# Fitting a nanobody around a proline in glutamate racemase

A proline in an exposed loop marks this site on glutamate racemase from Campylobacter concisus. Its ring offers a nonpolar surface, with an asparagine next door and a short strand just beyond.

Target sequence: MRIGIFDSGLGGLSVLNEALSKLSEHEFLYYADVKNVPYGQKSRDEILKFSFDAVKFLVKNGAKAVVVACNTATSVAIKELRANLSVPIIGMEPAVKKAHDLSHDDALKTLVIATPVTVNGAKLKELIINLNAKDKTELLALPRLVNFAEKAEFESENVKSYLKEELVKFDLSKFDFLVLGCTHFNYFKDSLREILPPNVSIIDGNEGTIKRLISELGLKISSVNLTPNVKFFYSGEEVCEQNELEKISRNLARLEKMRAIC

Starting nanobody (VHH): QVQLQESGGGLVQPGGSLRLSCAASGFPLSEARMRWYRQAPGEEREFVAFINEKGDYANYADSVKGRFTISRDNGKNTLYLQMNSLKPEDTAVYFCVAIGPDLERSWGQGTQVTVSS

Here is the predicted structure of the unmutated complex.
């Protein structure tokens, strides 16, 4: 089956990496909207337009289902995409729900890091209210991490200083989880693990998203890894240059190293 | 398959001490981060203490710092909570919890601690 994956940039490679670990027998089309990244600074109407352009492109190129791997695009566009397209559209699963389910009703808190659009978005706020988790959930916008990830700047002192300055605002001994509310943030799990005390677990929505994809499509999990069958597109143009494919390969290798960090 | 069994609870006077044990079976304790929780009647569960897999990092709720000590013996597959200078507000059912590499939690059945004159 041919499956499309859309992200604003290269953060959705973390979702692709999760998909390849379980669905290596399938074809993937990966769409990064590099001309318009980051989405966290765009208007909602712009994000909606970009999301439609990306998803329509993937369907035109034979995608039978599309994963919207961008948390910001899921927050803004998922309802409209589902209403106007005939293929299954899978949005990012909110790891906040996973954190809530894992922590039960104890007094420990969850910190959600995300883009400004996601932090201020109605969808995340409604979810937190519906979980009765308002008093246990703190939100932190980290827009600079998207810029760092798109430049492949993962381990610099600029990254580490930024994370330390932002996280010092919280008494992390009172927390159970840090939730990655943006796919780009998966590139920084090692730096986050270094800063966070061991009592804080790092979680994301990638596994939950791929589980939902499998369930919605009735797919079988493959335990045998094959050579990946993936085509990459930057804002509607296929990526064929060897140097760009090597950059993508290096990013995927980094995300595989980050995947086990929790 | 994963099983946790607490023991060592009981009745103690204020200022007294107890040592709780949590015996693990069905998995190596060395693979799990461990916590103690407690729950008083009519209250939500409350975090008490955390210890990492190696036992070289521990963290405590403010209400028990300096009085309680979490420890582990991976060779005996057992978690401990030493509770000193007990107060009536420490009265609760105490639970051990194992957090596996998949972040799933396995709960013990609990052991009652009662601090009363």
């Amino acid at each position: 089956m041919r499956i499309g994956i859309f992200d604003s940039g290269l953060g959705g490679l973390s979702v692709l990496n999760e998909a390849l670990s379980k669905l290596s027998e399938h074809e993937f089309l990966y769409y990064a909207d590099v001309k318009n990244v980051p989405y966290g600074q765009k208007s909602r109407d712009e994000i909606l337009k970009f999301s439609f352009d990306a998803v329509k492109f993937l369907v035109k190129n034979g995608a039978k289902a599309v994963v919207v791997a961008c948390n910001t695009a899921t927050s803004v566009a998922i309802k409209e995409l589902r209403a106007n397209l005939s293929v299954p559209i899978i949005g990012m699963e909110p790891a906040v729900k996973k954190a809530h389910d894992l922590s039960h009703d104890d007094a420990l808190k969850t910190l959600v890091i995300a883009t400004p659009v996601t932090v201020n978005g109605a969808k995340l706020k409604e979810l937190i209210i519906n979980l009765n988790a308002k008093d246990k959930t703190e939100l932190l916008a980290l827009p600079r991490l998207v810029n760092f990830a798109e430049k492949a700047e993962f381990e610099s002192e600029n990254v580490k200083s930024y994370l330390k300055e932002e996280l010092v605002k919280f008494d992390l001994s009172k927390f159970d989880f840090l939730v990655l509310g943006c796919t780009h943030f998966n590139y920084f799990k090692d730096s986050l693990r270094e800063i966070l005390p061991p009592n804080v677990s790092i979680i994301d929505g990638n596994e939950g998203t791929i589980k939902r994809l499998i369930s919605e499509l009735g797919l079988k999990i493959s335990s045998v890894n094959l050579t990946p069958n993936v085509k990459f597109f930057y804002s509607g143009e296929e990526v064929c240059e060897q140097n760009e494919l090597e950059k993508i390969s290096r990013n995927l290798a980094r995300l595989e190293k980050m995947r086990a960090i929790c | 398959q994963v099983q946790l069994q607490e023991s060592g609870g009981g009745l103690v006077q204020p200022g007294g001490s107890l040592r709780l044990s949590c015996a693990a079976s069905g998995f190596p304790l060395s693979e799990a981060r461990m916590r103690w929780y407690r729950q008083a009647p009519g209250e939500e569960r409350e975090f008490v203490a955390f210890i990492n897999e190696k036992g070289d990092y521990a963290n405590y709720a403010d209400s028990v710092k300096g009085r309680f000590t979490i420890s582990r013996d991976n060779g005996k597959n057992t978690l401990y909570l030493q509770m000193n200078s007990l107060k009536p507000e420490d009265t609760a059912v105490y639970f051990c919890v194992a957090i596996g590499p998949d972040l799933e939690r396995s709960w013990g059945q609990g052991t009652q601690v009662t601090v009363s004159s």

Every structure here is computed, and every statement about binding rests on a prediction for the interface, with nothing measured. Residues are numbered sequentially along each chain, not by an antibody scheme. Each mutant is made from and compared with the current lead, initially the starting nanobody.

## F50->Y

Does F50->Y weaken or strengthen the binder's grip on the target?

Prediction: It weakens it greatly, and the starting design stays.

F50, in CDR2, rests against the target's P198 and N199. The mutant has no reliable modelled pose. Tyrosine adds only a hydroxyl, so this spot may lack room or a partner for that group.

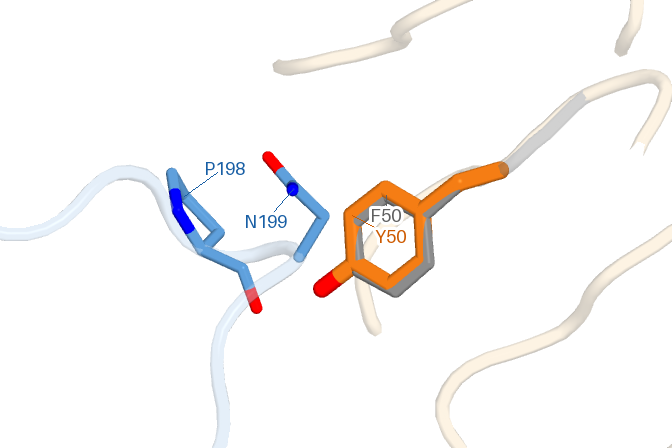
F50->Y overlaid on the earlier pose near P198 and N199, with the old side chain gray, the new one orange and target residues blue. Dashes in these pictures mark polar contacts in a single prediction; the text follows the consensus of the predictions, so the two can differ.

## L29->F

After L29->F, does binding go down?

Prediction: No, it goes up, and this mutant becomes the current lead.

Neither leucine nor phenylalanine at this CDR1 position makes lasting contact with the target, so contacts do not explain the gain. The larger side chain may help support the loop.

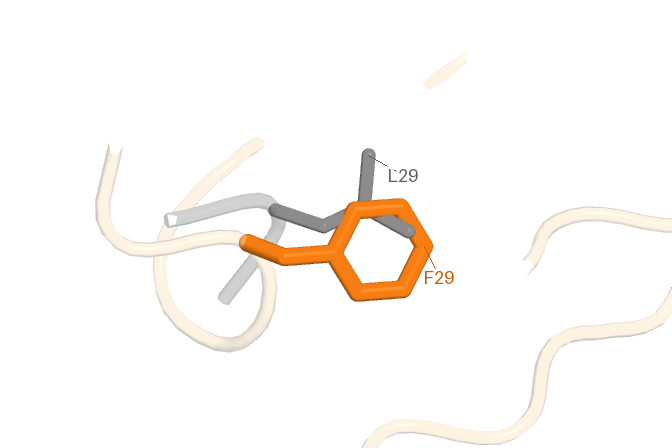
L29->F, with no target residue near enough to draw.

## N52->D + A58->T

Does the N52->D + A58->T mutant bind less well than the current lead?

Prediction: No, about as well, and neither mutation is kept.

In CDR2, residue 52 only grazes the target's P198 in either form, and residue 58 stays off the interface. Elsewhere, the binder's R105 loses its salt bridge to target D106, and W107 leaves target H104, suggesting that these contacts are dispensable.

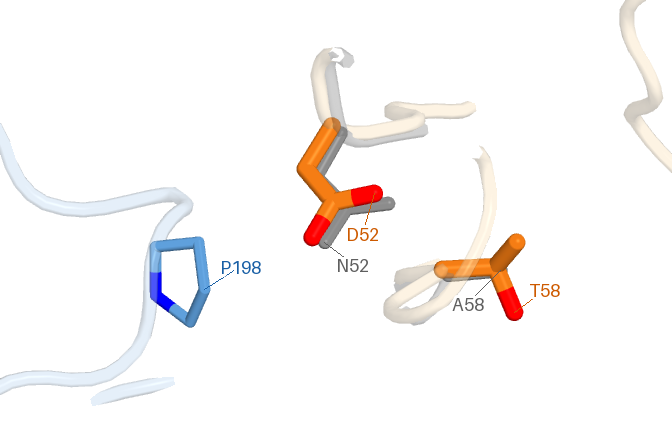
N52->D + A58->T, with the target's P198.

## N52->D + Y57->E + L103->F

Does N52->D + Y57->E + L103->F weaken binding?

Prediction: Yes, severely, so the lead is unchanged.

In the lead, N52 brushes the target's P198, while Y57 in CDR2 covers P197 and P198 and hydrogen-bonds to N199. L103, in CDR3, nestles against target L102, S201 and I203. No dependable pose emerges for the mutant. A charge facing the prolines or a bulky ring at 103 could be responsible, but the effects cannot be separated.

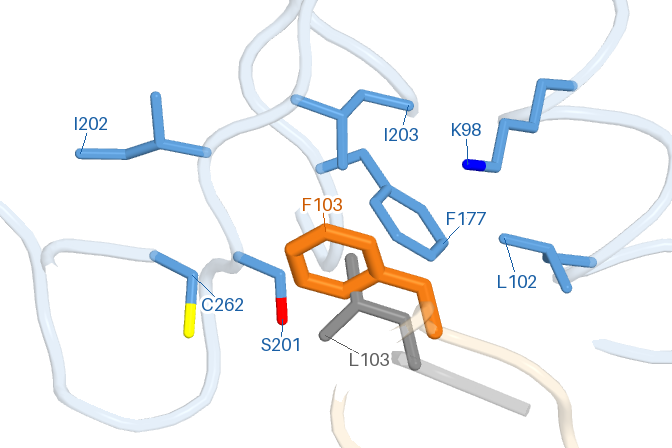
L103->F among target residues including L102, S201 and I203.

## L103->G

Could L103->G give the binder a tighter hold?

Prediction: No, a far looser one, and leucine stays.

Glycine removes the side chain that meets the target's L102, S201 and I203, and the model finds no convincing placement for the binder. This lone mutation suggests that L103 is a hydrophobic anchor, although glycine may also make CDR3 too flexible.

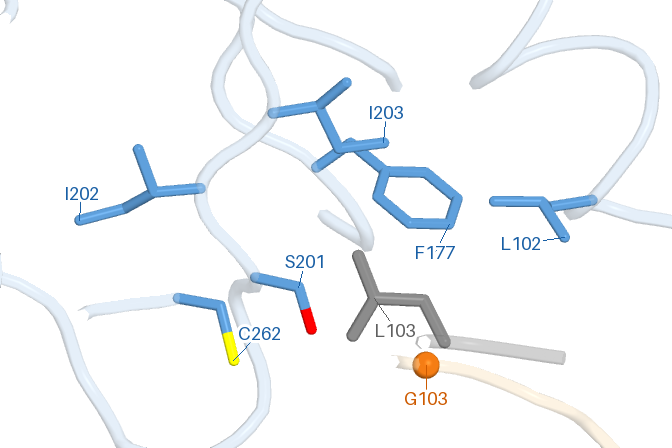
L103->G overlaid on the earlier pose, near the target's L102, S201 and I203.

## P28->T

Does P28->T loosen or tighten the grip?

Prediction: Neither, the grip is essentially unchanged, and the mutation is not adopted.

This CDR1 position has no sustained target contact before or after. The loop appears to manage without proline's rigidity.

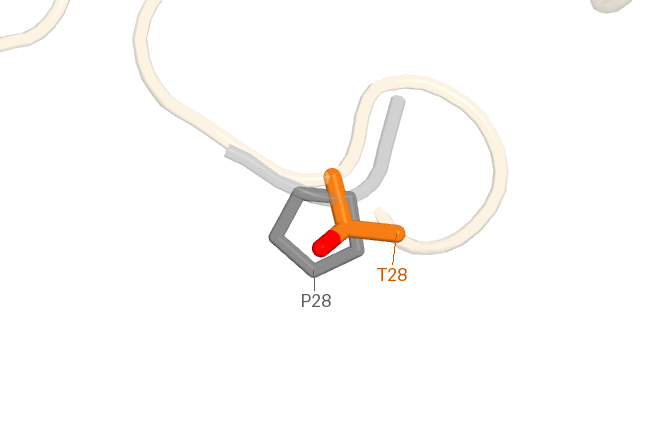
P28->T, with no target residue within drawing range.

## R33->K + R35->Y

With R33->K + R35->Y, does binding fall?

Prediction: Yes, it falls sharply, and the lead stands.

Both arginines belong to CDR1. R33 hydrogen-bonds to the target's P198 backbone and to S201, despite the like charge of nearby R193. R35 forms a salt bridge with target D176 and a hydrogen bond to the N199 backbone. The mutant's pose is uncertain. Lysine may fail to reproduce arginine's branched hydrogen bonding, or tyrosine may crowd the loop.

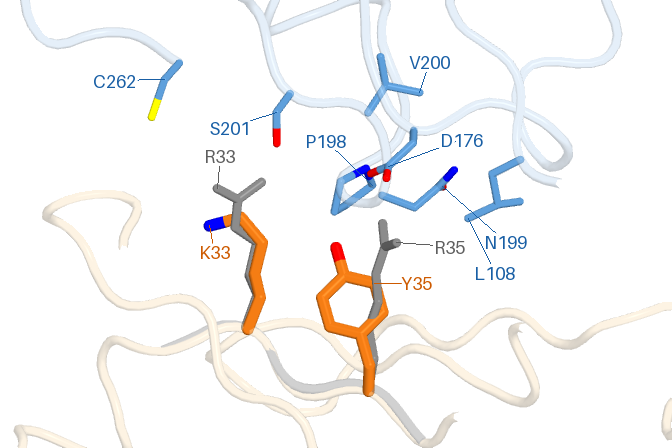
R33->K + R35->Y overlaid on the earlier pose, near the target's D176, P198, N199 and S201.

## N52->D

Does N52->D alone bind less well than the current lead?

Prediction: No, just about as well, and the lead keeps asparagine.

Both similarly shaped side chains merely skim the target's P198. Since the charge seems tolerated here, the predicted loss in the earlier triple mutant more likely comes from Y57->E, L103->F or both.

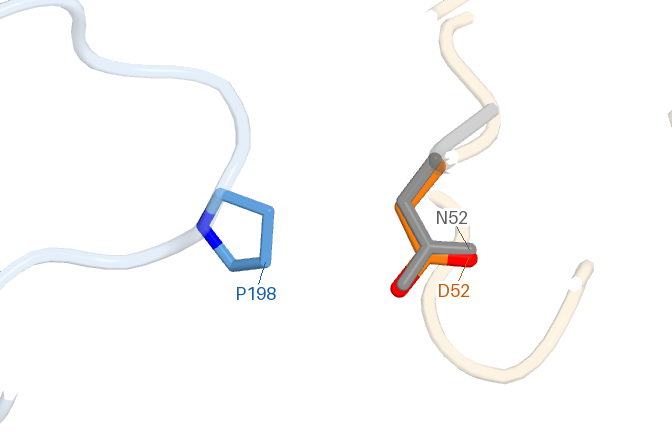
N52->D beside the target's P198.

## E53->Q + A58->T + G100->L

Does E53->Q + A58->T + G100->L weaken binding?

Prediction: No, it strengthens it, and all three mutations enter the lead.

Positions 53 and 58 in CDR2 and 100 in CDR3 have no persistent target contact in either version. Elsewhere, the binder's R105 gains contact with target F177 and loses its salt bridge to D106, while R33 is no longer close to the target's positive R193. A subtle adjustment of the loops could explain the gain, but no single mutation can be credited.

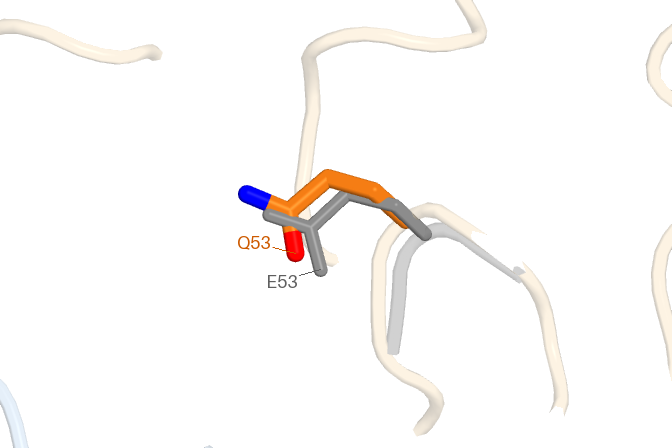
E53->Q, with no target residue close enough to show.

## Y57->N + L103->I + R105->H

Could Y57->N + L103->I + R105->H tighten the hold?

Prediction: No, the hold is much looser, and the mutant is set aside.

In the lead, Y57 engages the target's P197, P198 and N199, and L103 meets S201, I203 and C262. R105, in CDR3, pairs with target D176 and leans on F177. The mutant cannot be placed reliably. It gives up a ring, changes the branching at 103 and substitutes a shorter, mostly neutral side chain at 105, any of which might matter.

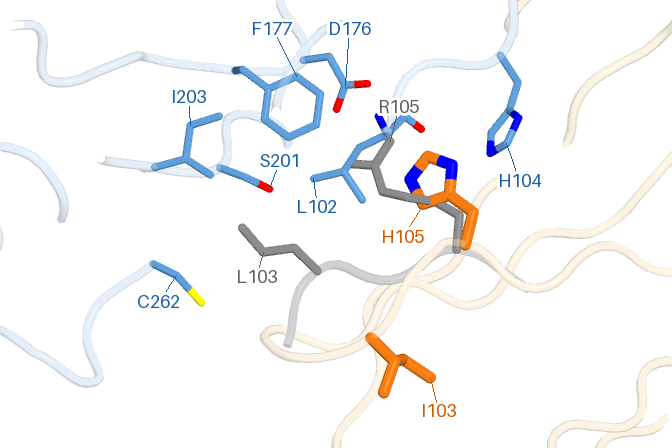
R105->H and L103->I overlaid on the earlier pose, near the target's D176, F177, S201 and I203.

## D102->G + L103->F + E104->T

Is the grip weaker or stronger with D102->G + L103->F + E104->T?

Prediction: Much weaker, and the current lead remains.

Along the lead's CDR3, D102 makes no regular target contact, L103 sits against target S201, I203 and C262, and E104 just reaches target L102. The mutant yields no trustworthy pose. Phenylalanine at 103 again accompanies a large predicted loss, hinting at a poor fit, though it is never tested alone.

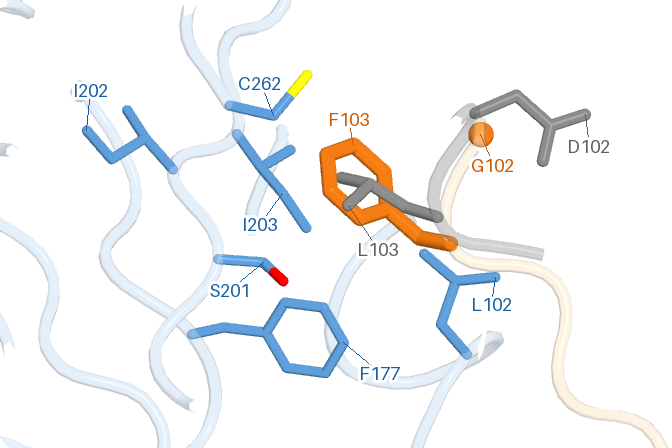
L103->F and D102->G near the target's L102, S201, I203 and C262.

## R35->G + Y57->H

Does binding drop after R35->G + Y57->H?

Prediction: No, it rises, and both mutations join the lead.

Glycine at 35 gives up the salt bridge to the target's D176 and the hydrogen bond to the N199 backbone. Histidine at 57 keeps a ring against P198 but loses P197 and N199. The pose shifts, and framework residues Y37 and F47 leave target D106 and L108, respectively.

The binder's R33 now lies against P198 and adds a hydrogen bond to the V200 backbone, while returning close to R193. Smaller side chains may let the binder settle better around the target loop, although neither mutation is isolated.

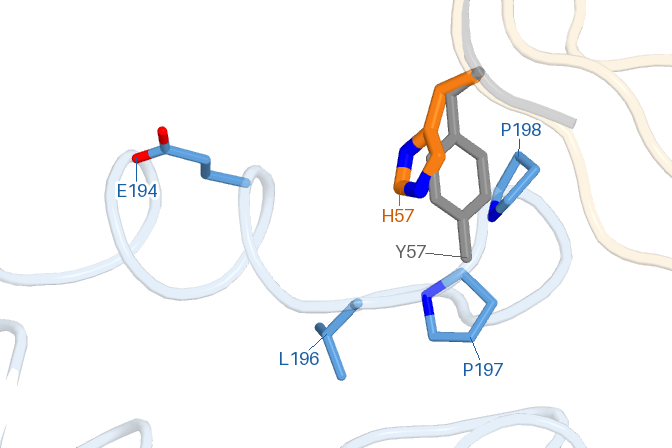
Y57->H near the target's P197 and P198, with the earlier binder overlaid on the new pose.

## F50->M + N59->R

Does the F50->M + N59->R mutant bind less well than the current lead?

Prediction: Yes, less well, and it is not carried forward.

Methionine preserves F50's contacts with the target's P198 and N199. At 59 in CDR2, arginine still meets target S173 and P197 but loses asparagine's contact with P198 and its hydrogen bond to N199. Those losses may explain the decline, as may trading a flat ring for a flexible chain.

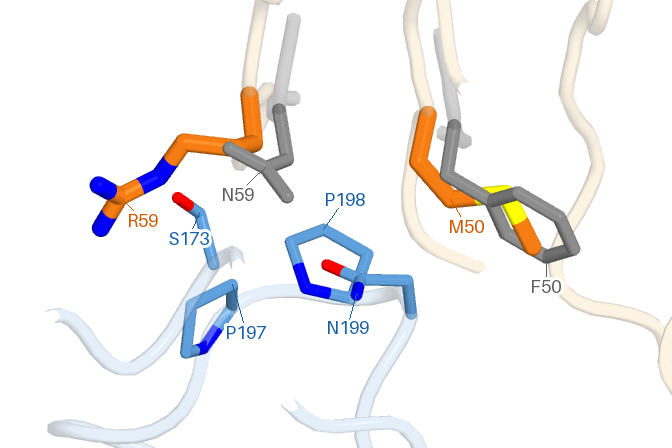
F50->M + N59->R beside the target's S173, P197, P198 and N199.

## R33->Y + L103->M + R105->S

Does R33->Y + L103->M + R105->S weaken binding?

Prediction: Yes, drastically, so the lead is retained.

The lead's R33 hydrogen-bonds to target S201 and the backbone of P198 and V200. L103 fits against target L102, S201, I203 and C262, and R105 touches L108 while pairing with D176. No credible pose is found for the mutant. Tyrosine is unlikely to match that hydrogen bonding, methionine reshapes the anchor and serine cannot form a salt bridge, so the cause is ambiguous.

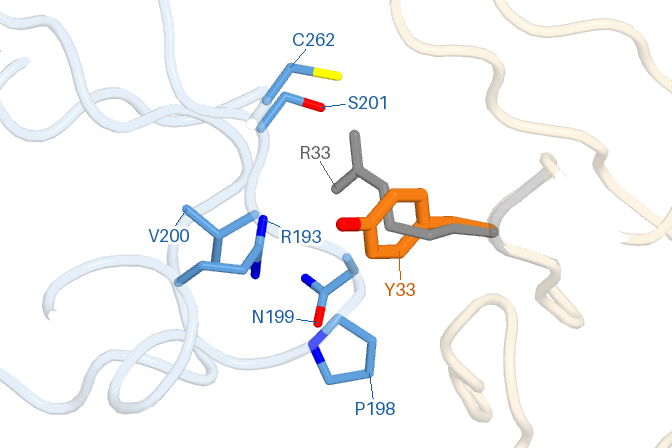
R33->Y overlaid on the earlier pose, near the target's P198, V200 and S201.

## R33->Q + L103->V + R105->I

Could R33->Q + L103->V + R105->I give a tighter hold?

Prediction: No, a much looser one, and none of these mutations is kept.

The same lead contacts are at stake, and the mutant's placement is again unresolved. Glutamine at 33 removes the repulsion with target R193 but may not reach the P198 and V200 backbone. Valine at 103 offers less nonpolar surface, and isoleucine at 105 cannot pair with target D176. Their separate contributions are unknown.

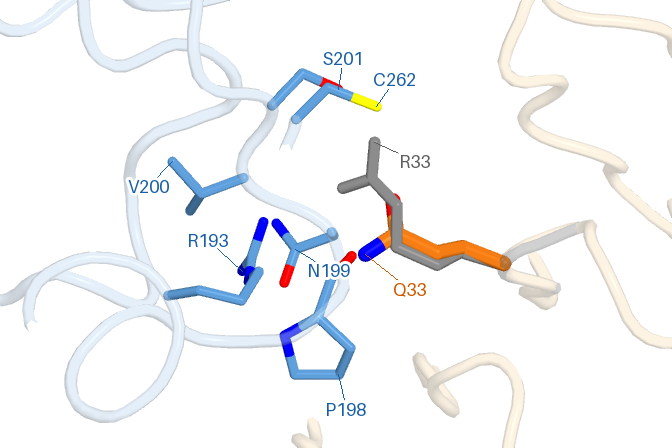
R33->Q overlaid on the earlier pose, near the target's R193, P198, V200 and S201.

## What the target asks of a binder

The best design overall carries L29->F + R35->G + E53->Q + Y57->H + A58->T + G100->L. Its interface is modelled with confidence, and it is predicted to bind far better than the starting nanobody.

Final sequence: QVQLQESGGGLVQPGGSLRLSCAASGFPFSEARMGWYRQAPGEEREFVAFINQKGDHTNYADSVKGRFTISRDNGKNTLYLQMNSLKPEDTAVYFCVAILPDLERSWGQGTQVTVSS

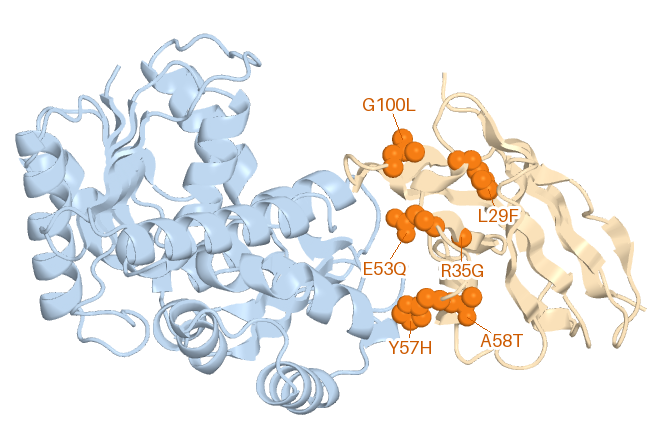
The final complex, with the target pale blue, the binder pale orange and side chains that differ from the start as orange spheres.

The predictions favor a binder that surrounds the target's P198 and N199. Binder F50 and H57 set rings against the proline, N59 hydrogen-bonds to N199, and F47 and I99 also rest against that asparagine. R33 supplies long-reaching hydrogen-bond donors for the target backbone and S201.

In CDR3, the predictions favor leucine at 103 against target L102, S201, I203 and C262, and arginine at 105 opposite D176. Between them, binder E104 hydrogen-bonds to target H104.

They argue most directly against tyrosine at 50 and glycine at 103. Replacing R33 or R105 also looks risky, though both are changed only in combinations. Positions 28 and 52 appear tolerant of the substitutions tried, and R35's salt bridge can be given up when histidine occupies 57. Positions outside the interface deserve attention too, since F29 and the combination of Q53, T58 and L100 improve predicted binding without lasting contacts of their own.